# Mutating an antibody Fv against an alphaproteobacterial DNA-binding protein

Target, a DNA-binding protein from Alphaproteobacteria: MMKLRTAAQYCDLAPANFMREVAAGRLSLPVQLGGDDHWDREALDLDLSRLSGAVDDWRKDQPGLAAA

Starting Fv, with each chain numbered sequentially: VH: EVQLVESGGGLVQPGGSLRLSCAASGFTVSDYSMVWVRQAPGKGLEWVAFIDSEDGDQYYADTMKGRFTISRDNSKNTLYLQMNSLRAEDTAVYYCTRLSYTTFTYDVWGQGTLVTVSS VL: DIQMTQSPSSLSASVGDRVTITCSASSSIRVVYWYQQKPGKSPKPWIYRTSNLESGVPSRFSGSGSGTDFTLTISSLQPEDFATYYCQHNDYPISTFGQGTKVEIK

Predicted structure:
Amino acid sequence: MMKLRTAAQYCDLAPANFMREVAAGRLSLPVQLGGDDHWDREALDLDLSRLSGAVDDWRKDQPGLAAA
Amino acid sequence: EVQLVESGGGLVQPGGSLRLSCAASGFTVSDYSMVWVRQAPGKGLEWVAFIDSEDGDQYYADTMKGRFTISRDNSKNTLYLQMNSLRAEDTAVYYCTRLSYTTFTYDVWGQGTLVTVSS
Amino acid sequence: DIQMTQSPSSLSASVGDRVTITCSASSSIRVVYWYQQKPGKSPKPWIYRTSNLESGVPSRFSGSGSGTDFTLTISSLQPEDFATYYCQHNDYPISTFGQGTKVEIK
């Protein structure tokens, strides 16, 4: 689990650009941990794989689902 | 309790200037990206200006570019909108709001302050 | 910039009706955000990332869609649901709102 700055660094993005990708739905939302927003590493790995085309993004095609 | 309160609205002539204030309580303004959104009477919501929490960069809708300035004073926990060269079409209720990092909605809104630009 | 067009601009419905509001984007996007606004009040966040209800939003509300077409649906309209609903595209830092759909009592 990673806070904003660590999550952005993990994706090699500036924090503002990381937030743009989350707002646009390309990266997963955080979860609450200890009263703060944290990003799950495996969720970001799946997001990055879907963006690169390495993994089929079947979740995007289903109503009401978004990448975790 | 998290709250935003706008003030500084009023009647102003075309070409005039006005500064809106947005006092925050229950959270630190500099920890959140902050936004001004306006609504003309009987009309929809229009994004006006944005200040980024991480780098303090400012962004404006094209129609406000060069006329409006968003800023914050962290010592007063207050957001500002400086409006210059006001036009009749700037008549609206001006809301300040903040970006939620949990849902990426604008989650906290003030009650708004009315700006009327009339000759 | 992405433009958001809502349809219809207004509608009249009775308590108990199923109501569907449409939001169309000028080009393909992944998610939209919805806000509810009652007369004389500030907007409230309502649905985030297309289909997730904000805290306190009744389960009769739902959101769906992808690409250019997104919907907000109220399965059985209640008196407290009469409001204007706005969709939003958030291209951080820039946001674009739809023009709104006013839901009125018939």
């Amino acid at each position: 689990m990673m806070k904003l700055r660590t999550a952005a660094q993990y994706c090699d993005l500036a924090p503002a650009n990381f937030m743009r990708e989350v707002a646009a739905g390309r990266l997963s939302l955080p979860v609450q941990l200890g009263g703060d927003d944290h990003w799950d590493r495996e969720a970001l790995d799946l997001d990055l794989s879907r963006l690169s085309g390495a993994v089929d993004d079947w979740r995007k095609d289903q109503p009401g689902l978004a990448a975790a | 309790e998290v709250q935003l309160v706008e003030s500084g609205g009023g009647l102003v002539q075309p070409g005039g200037s006005l500064r809106l204030s947005c006092a925050a309580s229950g959270f630190t303004v500099s920890d959140y990206s902050m936004v001004w959104v306006r609504q003309a009477p009987g009309k929809g919501l229009e994004w006006v200006a944005f200040i980024d929490s991480e780098d303090g960069d400012q962004y404006y809708a094209d129609t406000m570019k060069g006329r409006f300035t968003i800023s914050r004073d962290n010592s007063k926990n207050t957001l500002y909108l400086q409006m210059n060269s006001l036009r009749a079409e700037d008549t609206a209720v001006y809301y300040c709001t903040r970006l939620s990092y949990t849902t990426f909605t604008y989650d906290v809104w003030g009650q708004g302050t009315l700006v009327t630009v009339s000759s | 910039d992405i433009q958001m067009t809502q349809s219809p601009s207004s509608l009249s419905a009775s308590v108990g009706d199923r109501v569907t509001i449409t939001c169309s984007a000028s080009s393909s996007i992944r998610v939209v955000y919805w806000y509810q606004q009652k007369p004389g009040k500030s907007p409230k966040p309502w649905i985030y990332r297309t289909s997730n209800l904000e805290s306190g939003v009744p389960s009769r509300f739902s959101g769906s869609g992808s690409g250019t077409d997104f919907t907000l649906t109220i399965s059985s309209l209640q008196p407290e649901d009469f409001a204007t609903y706005y969709c939003q595209h958030n291209d951080y830092p820039i946001s674009t709102f739809g023009q709104g759909t006013k839901v009125e009592i018939k």

Every structure and effect described here is a computed prediction, unconfirmed by experiment.

## Trial 1

Heavy Ser33 has no steady target contact, light Val31 packs against target Ala24 and Gly25, and light Tyr92 against target Ala16, Met19 and Arg20. What happens on mutating heavy serine 33 to glutamine, light valine 31 to phenylalanine and light tyrosine 92 to phenylalanine?

The combination is predicted to be strongly deleterious, and no reliable complex emerges. Two side chains grow and one loses a hydroxyl, but their effects cannot be separated. The starting design remains the template, meaning the best design so far.

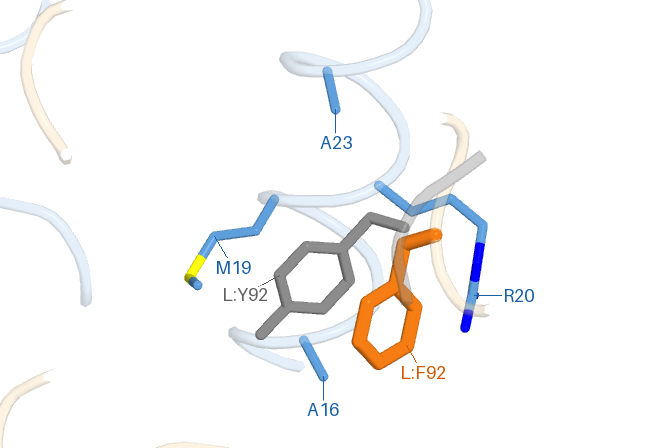
Light tyrosine 92 to phenylalanine, overlaid on the template's pose near target Ala16, Met19 and Arg20, with the old side chain gray, the new one orange and the target blue. In every panel, a dashed line is a polar contact in that particular model; the text counts only contacts that most of the models share.

## Trial 2

Light Tyr48, a framework residue, rests against target Leu29. What is the effect of tyrosine 48 to serine?

The modelled interaction gets weaker, so the template stands. Serine makes no steady contact, probably because it is too short to cover the hydrophobic leucine.

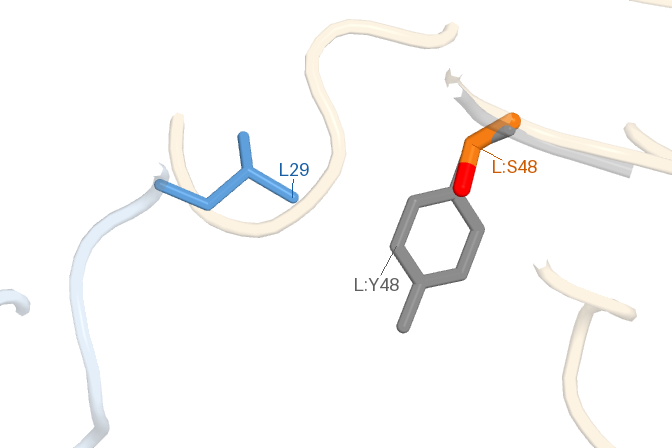
Light tyrosine 48 to serine, beside target Leu29.

## Trial 3

Heavy Ser33, in CDR-H1, makes no lasting contact with the target. How does serine 33 to asparagine fare alone?

It underperforms badly in silico and is dropped. The complex cannot be placed with confidence, as with glutamine here in trial 1. Contacts do not explain this, though the site may lack room for a larger side chain.

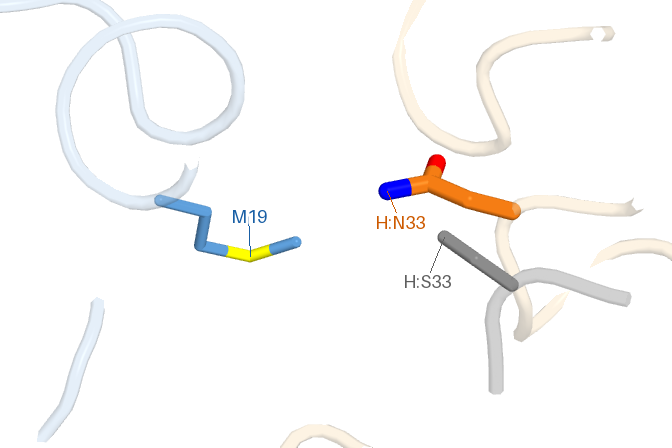
Heavy serine 33 to asparagine, near target Met19.

## Trial 4

Heavy Asp52 grazes target Ala16, heavy Phe104 packs against target Met19, Val22, Ala23 and Leu29, and light Tyr33 hydrogen-bonds to the target's Ala23 backbone. What follows from heavy aspartate 52 to threonine, heavy phenylalanine 104 to leucine and light tyrosine 33 to arginine?

The set is expected to hurt greatly and is discarded. Heavy Thr52 has no steady contact, heavy Leu104 loses target Met19, and light Arg33 preserves the hydrogen bond. Nearby, light Arg30 gains target Gly25 as light Arg49 loses it. Thinner packing on the methionine may contribute, but no mutation is isolated.

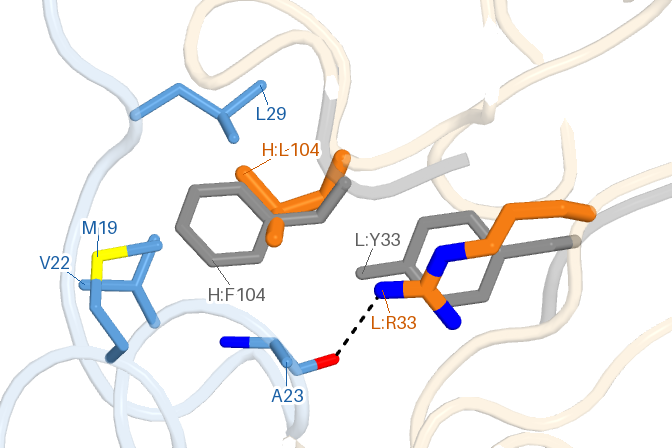
Heavy phenylalanine 104 to leucine and light tyrosine 33 to arginine, with target Met19, Val22, Ala23 and Leu29.

## Trial 5

Heavy Thr102 hydrogen-bonds to target Gln32 and Asp37, heavy Asp52 brushes target Ala16, and light Tyr48 covers target Leu29. What comes of heavy aspartate 52 to proline, heavy threonine 102 to valine and light tyrosine 48 to tryptophan?

The modelled interaction gets much weaker, and the template is unchanged. No dependable pose is found. Proline could distort CDR-H2, valine lacks threonine's hydroxyl, and tryptophan needs more space; any of these might be responsible.

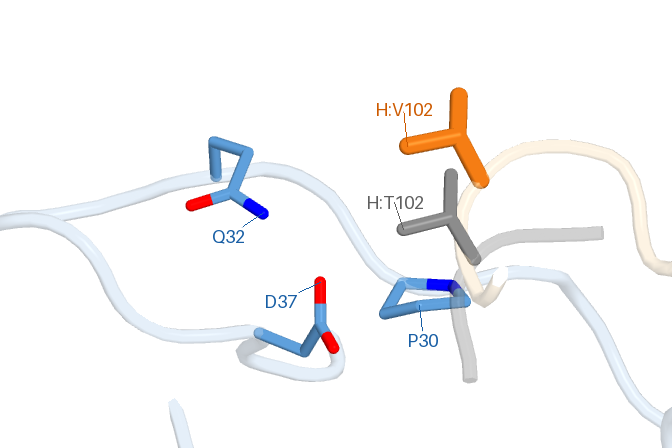
Heavy threonine 102 to valine, with target Pro30, Gln32 and Asp37.

## Trial 6

Heavy Phe104, in CDR-H3, sits on the hydrophobic patch of target Met19, Val22, Ala23 and Leu29. What does phenylalanine 104 to methionine do?

It is predicted to be beneficial, and this variant becomes the template. Methionine gives up target Leu29 but keeps the three helix residues, including the Met19 that leucine lost. Its long, flexible chain may fit the helix surface better than a rigid ring or a shorter, branched chain.

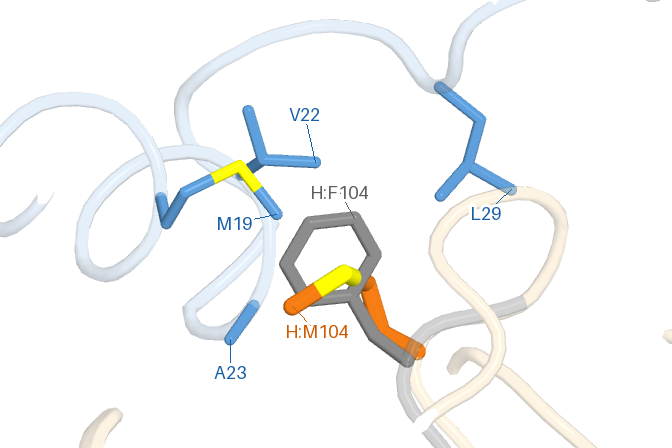
Heavy phenylalanine 104 to methionine, against target Met19, Val22, Ala23 and Leu29.

## Trial 7

Heavy Met104 lies on target Met19, Val22 and Ala23, light Asn90 on target Ala23, and light Tyr92 on target Ala16, Met19 and Arg20. What results from heavy methionine 104 to phenylalanine, light asparagine 90 to tyrosine and light tyrosine 92 to serine?

The variant strongly underperforms in silico and is set aside. It has no trustworthy pose. Since heavy Phe104 supported one earlier, suspicion falls on the light chain, where Tyr90 may crowd the target helix and Ser92 may leave it uncovered.

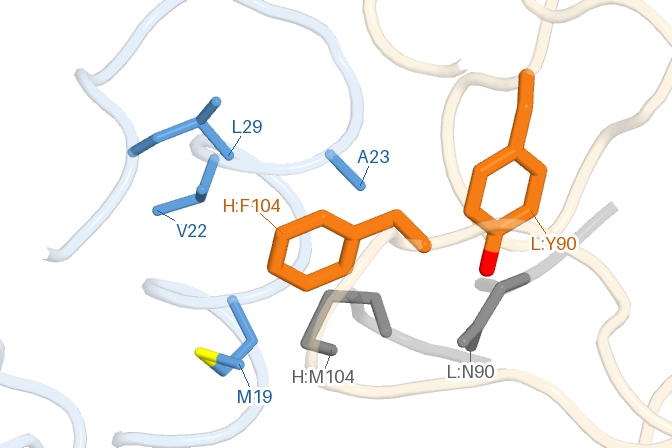
Heavy methionine 104 to phenylalanine and light asparagine 90 to tyrosine, with target Met19, Val22, Ala23 and Leu29.

## Trial 8

Light Tyr92, in CDR-L3, spans target Ala16, Met19 and Arg20. How does tyrosine 92 to histidine compare?

This single mutation is predicted to be highly deleterious, so tyrosine stays. The complex again lacks a credible arrangement. The smaller, more polar ring probably covers this stretch of helix less well.

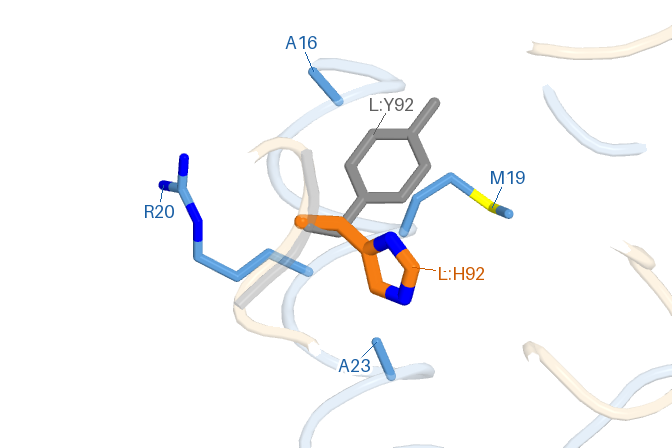
Light tyrosine 92 to histidine, overlaid on the template's pose beside target Ala16, Met19 and Arg20.

## Trial 9

Light Arg30 packs against target Arg26, and light Tyr33 bonds to the target's Ala23 backbone. Light Arg49 bonds to the backbone of target Val22 and Leu27 while touching target Gly25 and Leu29. What happens with light arginine 30 to serine, tyrosine 33 to aspartate and arginine 49 to lysine?

Together they are expected to hurt severely, and none is kept. The pose becomes uncertain. Lysine retains the charge but not arginine's forked hydrogen-bonding group, which may matter, although the other mutations could equally be the cause.

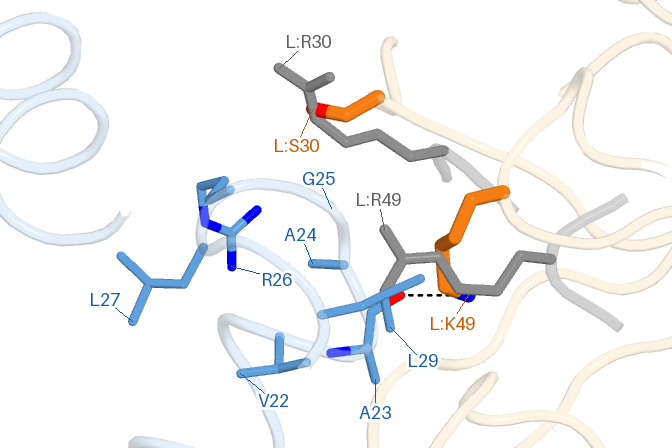
Light arginine 49 to lysine and arginine 30 to serine, along target Val22 through Leu27 and Leu29.

## Trial 10

Heavy Tyr32 and Asp55 have no steady target contacts, while light Arg30 lies against target Arg26. What is the effect of heavy tyrosine 32 to lysine, heavy aspartate 55 to glutamate and light arginine 30 to glycine?

The modelled interaction gets stronger, and all three enter the template. Heavy Lys32 lightly touches target Asp37, light Gly30 grazes target Ala24, and heavy Glu55 makes no steady contact. Heavy Tyr101 gains packing on target Asp37, while heavy Thr102 loses both hydrogen bonds. Separating two arginines and bringing a lysine near an aspartate may improve the electrostatics, but the credit cannot be divided.

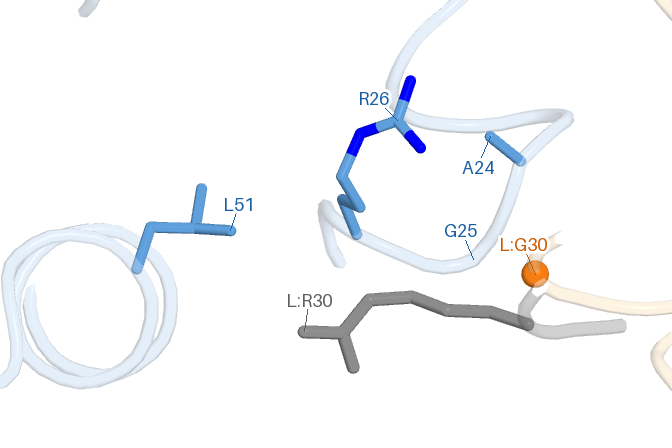
Light arginine 30 to glycine, near target Ala24, Gly25 and Arg26.

## Trial 11

Light Tyr33 hydrogen-bonds to the backbone of target Ala23. What does tyrosine 33 to valine do?

It is predicted to be neutral and is not adopted. Valine has no steady contact, and light Val31 loses target Ala24. However, heavy Thr102 gains packing on target Pro30 and Val31, and heavy Met104 reaches target Leu29, which may offset the losses.

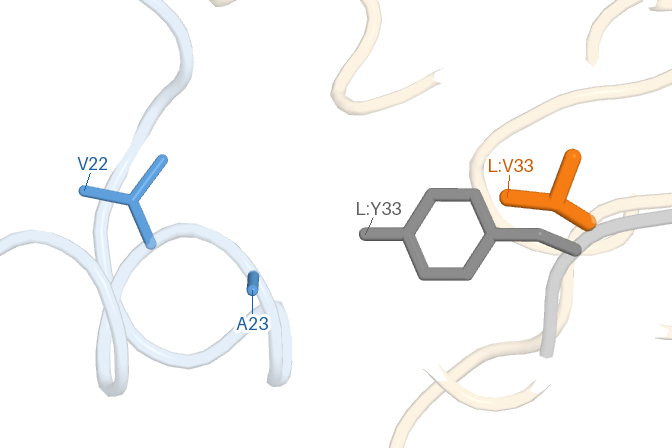
Light tyrosine 33 to valine, beside target Val22 and Ala23.

## Trial 12

Heavy Tyr101 packs against target Met19 and Asp37. How does tyrosine 101 to aspartate fare?

It is expected to hurt, so the template keeps tyrosine. Aspartate loses target Met19 and sits close to the negative charge of target Asp37. Lost hydrophobic contact and charge repulsion are both likely costs.

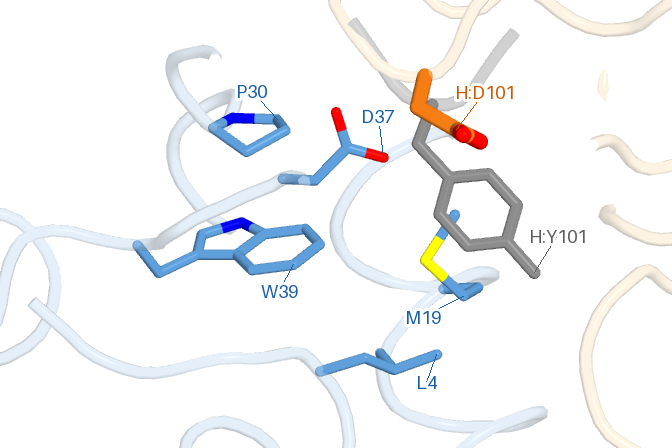
Heavy tyrosine 101 to aspartate, among target Leu4, Met19, Asp37 and Trp39.

## Trial 13

Heavy Met104 covers target Met19, Val22 and Ala23, light Gly30 brushes target Ala24, and light Val32 has no steady contact. What follows from heavy methionine 104 to phenylalanine, light glycine 30 to asparagine and light valine 32 to isoleucine?

The variant underperforms in silico and is passed over. Heavy Phe104 regains target Leu29, light Asn30 skims target Ala24 to Arg26, and light Ile32 makes no steady contact. Heavy Thr102 recovers its hydrogen bonds and heavy Glu54 meets target Pro15, while heavy Tyr101 loses target Asp37. The added contacts do not explain the decline, though it agrees with trial 6's preference for methionine.

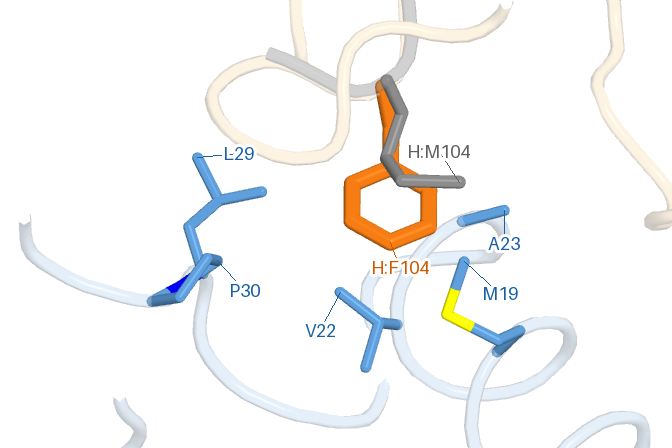
Heavy methionine 104 to phenylalanine, with target Met19, Val22, Ala23 and Leu29.

## Trial 14

Light Val31 sits against target Ala24 and Gly25, where a helix ends. What comes of valine 31 to tyrosine?

The modelled interaction gets far weaker, and valine stays. Tyrosine only skims target Ala23 to Gly25. Light Tyr33 loses its hydrogen bond, light Tyr48 loses target Leu29, and heavy Met104 loses target Val22. Heavy Lys32 gains a salt bridge to target Asp37 and heavy Glu54 reaches target Pro15, but heavy Asp31 nears the like-charged target Asp36. The bulky ring probably shifts the whole interface.

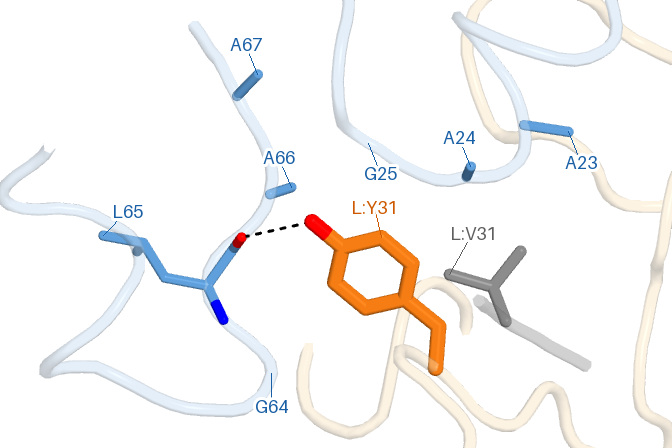
Light valine 31 to tyrosine, near target Ala23 to Gly25 and Gly64 to Ala67.

## Trial 15

Heavy Thr102 grazes target Leu29, Pro30, Gln32 and Asp37, and light Val31 packs against target Ala24 and Gly25. Light Arg49 contacts target Gly25 and Leu29 and bonds to the target's Leu27 backbone. What results from heavy threonine 102 to leucine, light valine 31 to leucine and light arginine 49 to isoleucine?

The set is predicted to be deleterious and is not retained. Heavy Leu102 packs against target Pro30, Val31 and Gln32, and heavy Tyr101 adds target Leu4 and Trp39. Light Leu31 trades target Gly25 for Ala68, and light Ile49 keeps only target Leu29. Losing the backbone bond and the Gly25 contacts may outweigh the new packing.

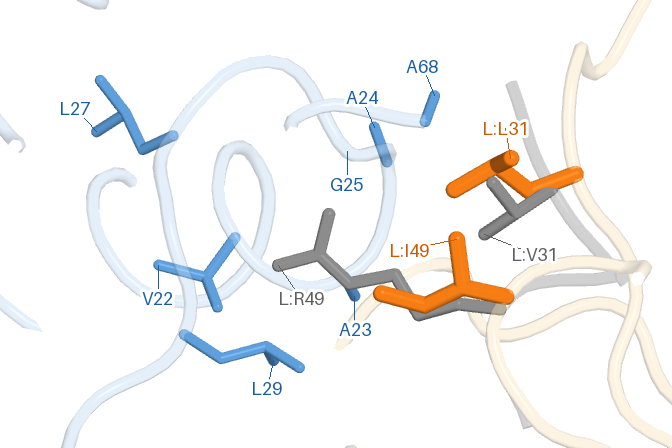
Light arginine 49 to isoleucine and valine 31 to leucine, with target Ala24, Gly25, Leu27, Leu29 and Ala68.

## Trial 16

Heavy Tyr101 rests on target Met19 and Asp37, and heavy Thr102 brushes target Leu29, Pro30, Gln32 and Asp37. Light Tyr92 covers target Ala16, Met19 and Arg20, with a backbone hydrogen bond to that arginine. What happens with heavy tyrosine 101 to tryptophan, heavy threonine 102 to isoleucine and light tyrosine 92 to asparagine?

They are expected to hurt substantially, and the template holds. Heavy Trp101 adds target Leu4 and Trp39, heavy Ile102 keeps the same faint contacts, and light Asn92 retains the backbone bond but loses target Ala16. Heavy Lys32 forms a salt bridge with target Asp37, while heavy Glu54 leaves target Leu4. Given trial 8, losing light Tyr92 is a plausible cause, though it is not isolated here.

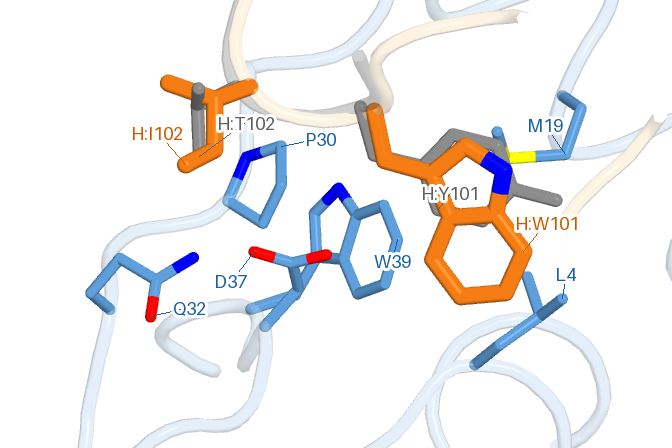
Heavy tyrosine 101 to tryptophan and threonine 102 to isoleucine, with target Leu4, Met19, Pro30, Gln32, Asp37 and Trp39.

## The resulting design

The best design is the template from trial 10: VH: EVQLVESGGGLVQPGGSLRLSCAASGFTVSDKSMVWVRQAPGKGLEWVAFIDSEEGDQYYADTMKGRFTISRDNSKNTLYLQMNSLRAEDTAVYYCTRLSYTTMTYDVWGQGTLVTVSS VL: DIQMTQSPSSLSASVGDRVTITCSASSSIGVVYWYQQKPGKSPKPWIYRTSNLESGVPSRFSGSGSGTDFTLTISSLQPEDFATYYCQHNDYPISTFGQGTKVEIK

It carries heavy Lys32, Glu55 and Met104 and light Gly30. It far outperforms the starting design in silico, with a confidently predicted interface.

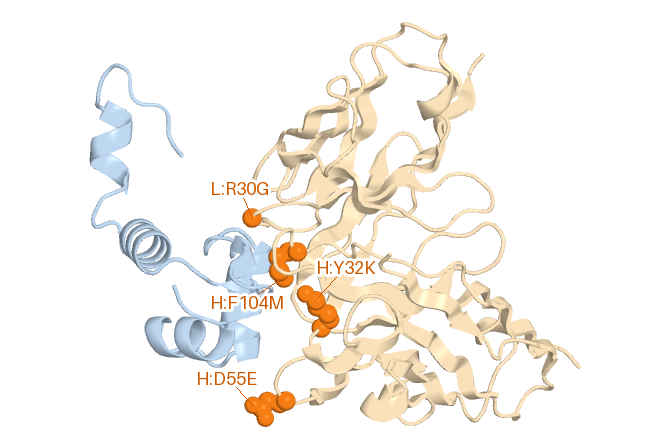
The final complex, with the target pale blue, the Fv pale orange and the side chains that differ from the start as orange spheres.

## What this target wants

The predictions favor broad coverage of the target helix from Ala16 to Ala24: flexible, hydrophobic methionine at heavy 104 and tyrosines at heavy 101 and light 92. Light Asn90 also packs on this helix, and light Asp91 forms a salt bridge with target Arg20, though neither is tested alone.

Around the following target loop, they favor compact valine at light 31 and an aromatic residue at light 48 over target Leu29. With less direct evidence, they favor arginine at light 49 for backbone hydrogen bonding, glycine at light 30 and lysine at heavy 32 near target Asp37. Light 33 tolerates losing its hydrogen bond.

The predictions argue against enlarging heavy Ser33 or light Val31, shrinking light Tyr48 or Tyr92, and placing negative charge beside target Asp37. Extra contacts alone are a poor guide, since several variants gain them while their modelled interaction weakens.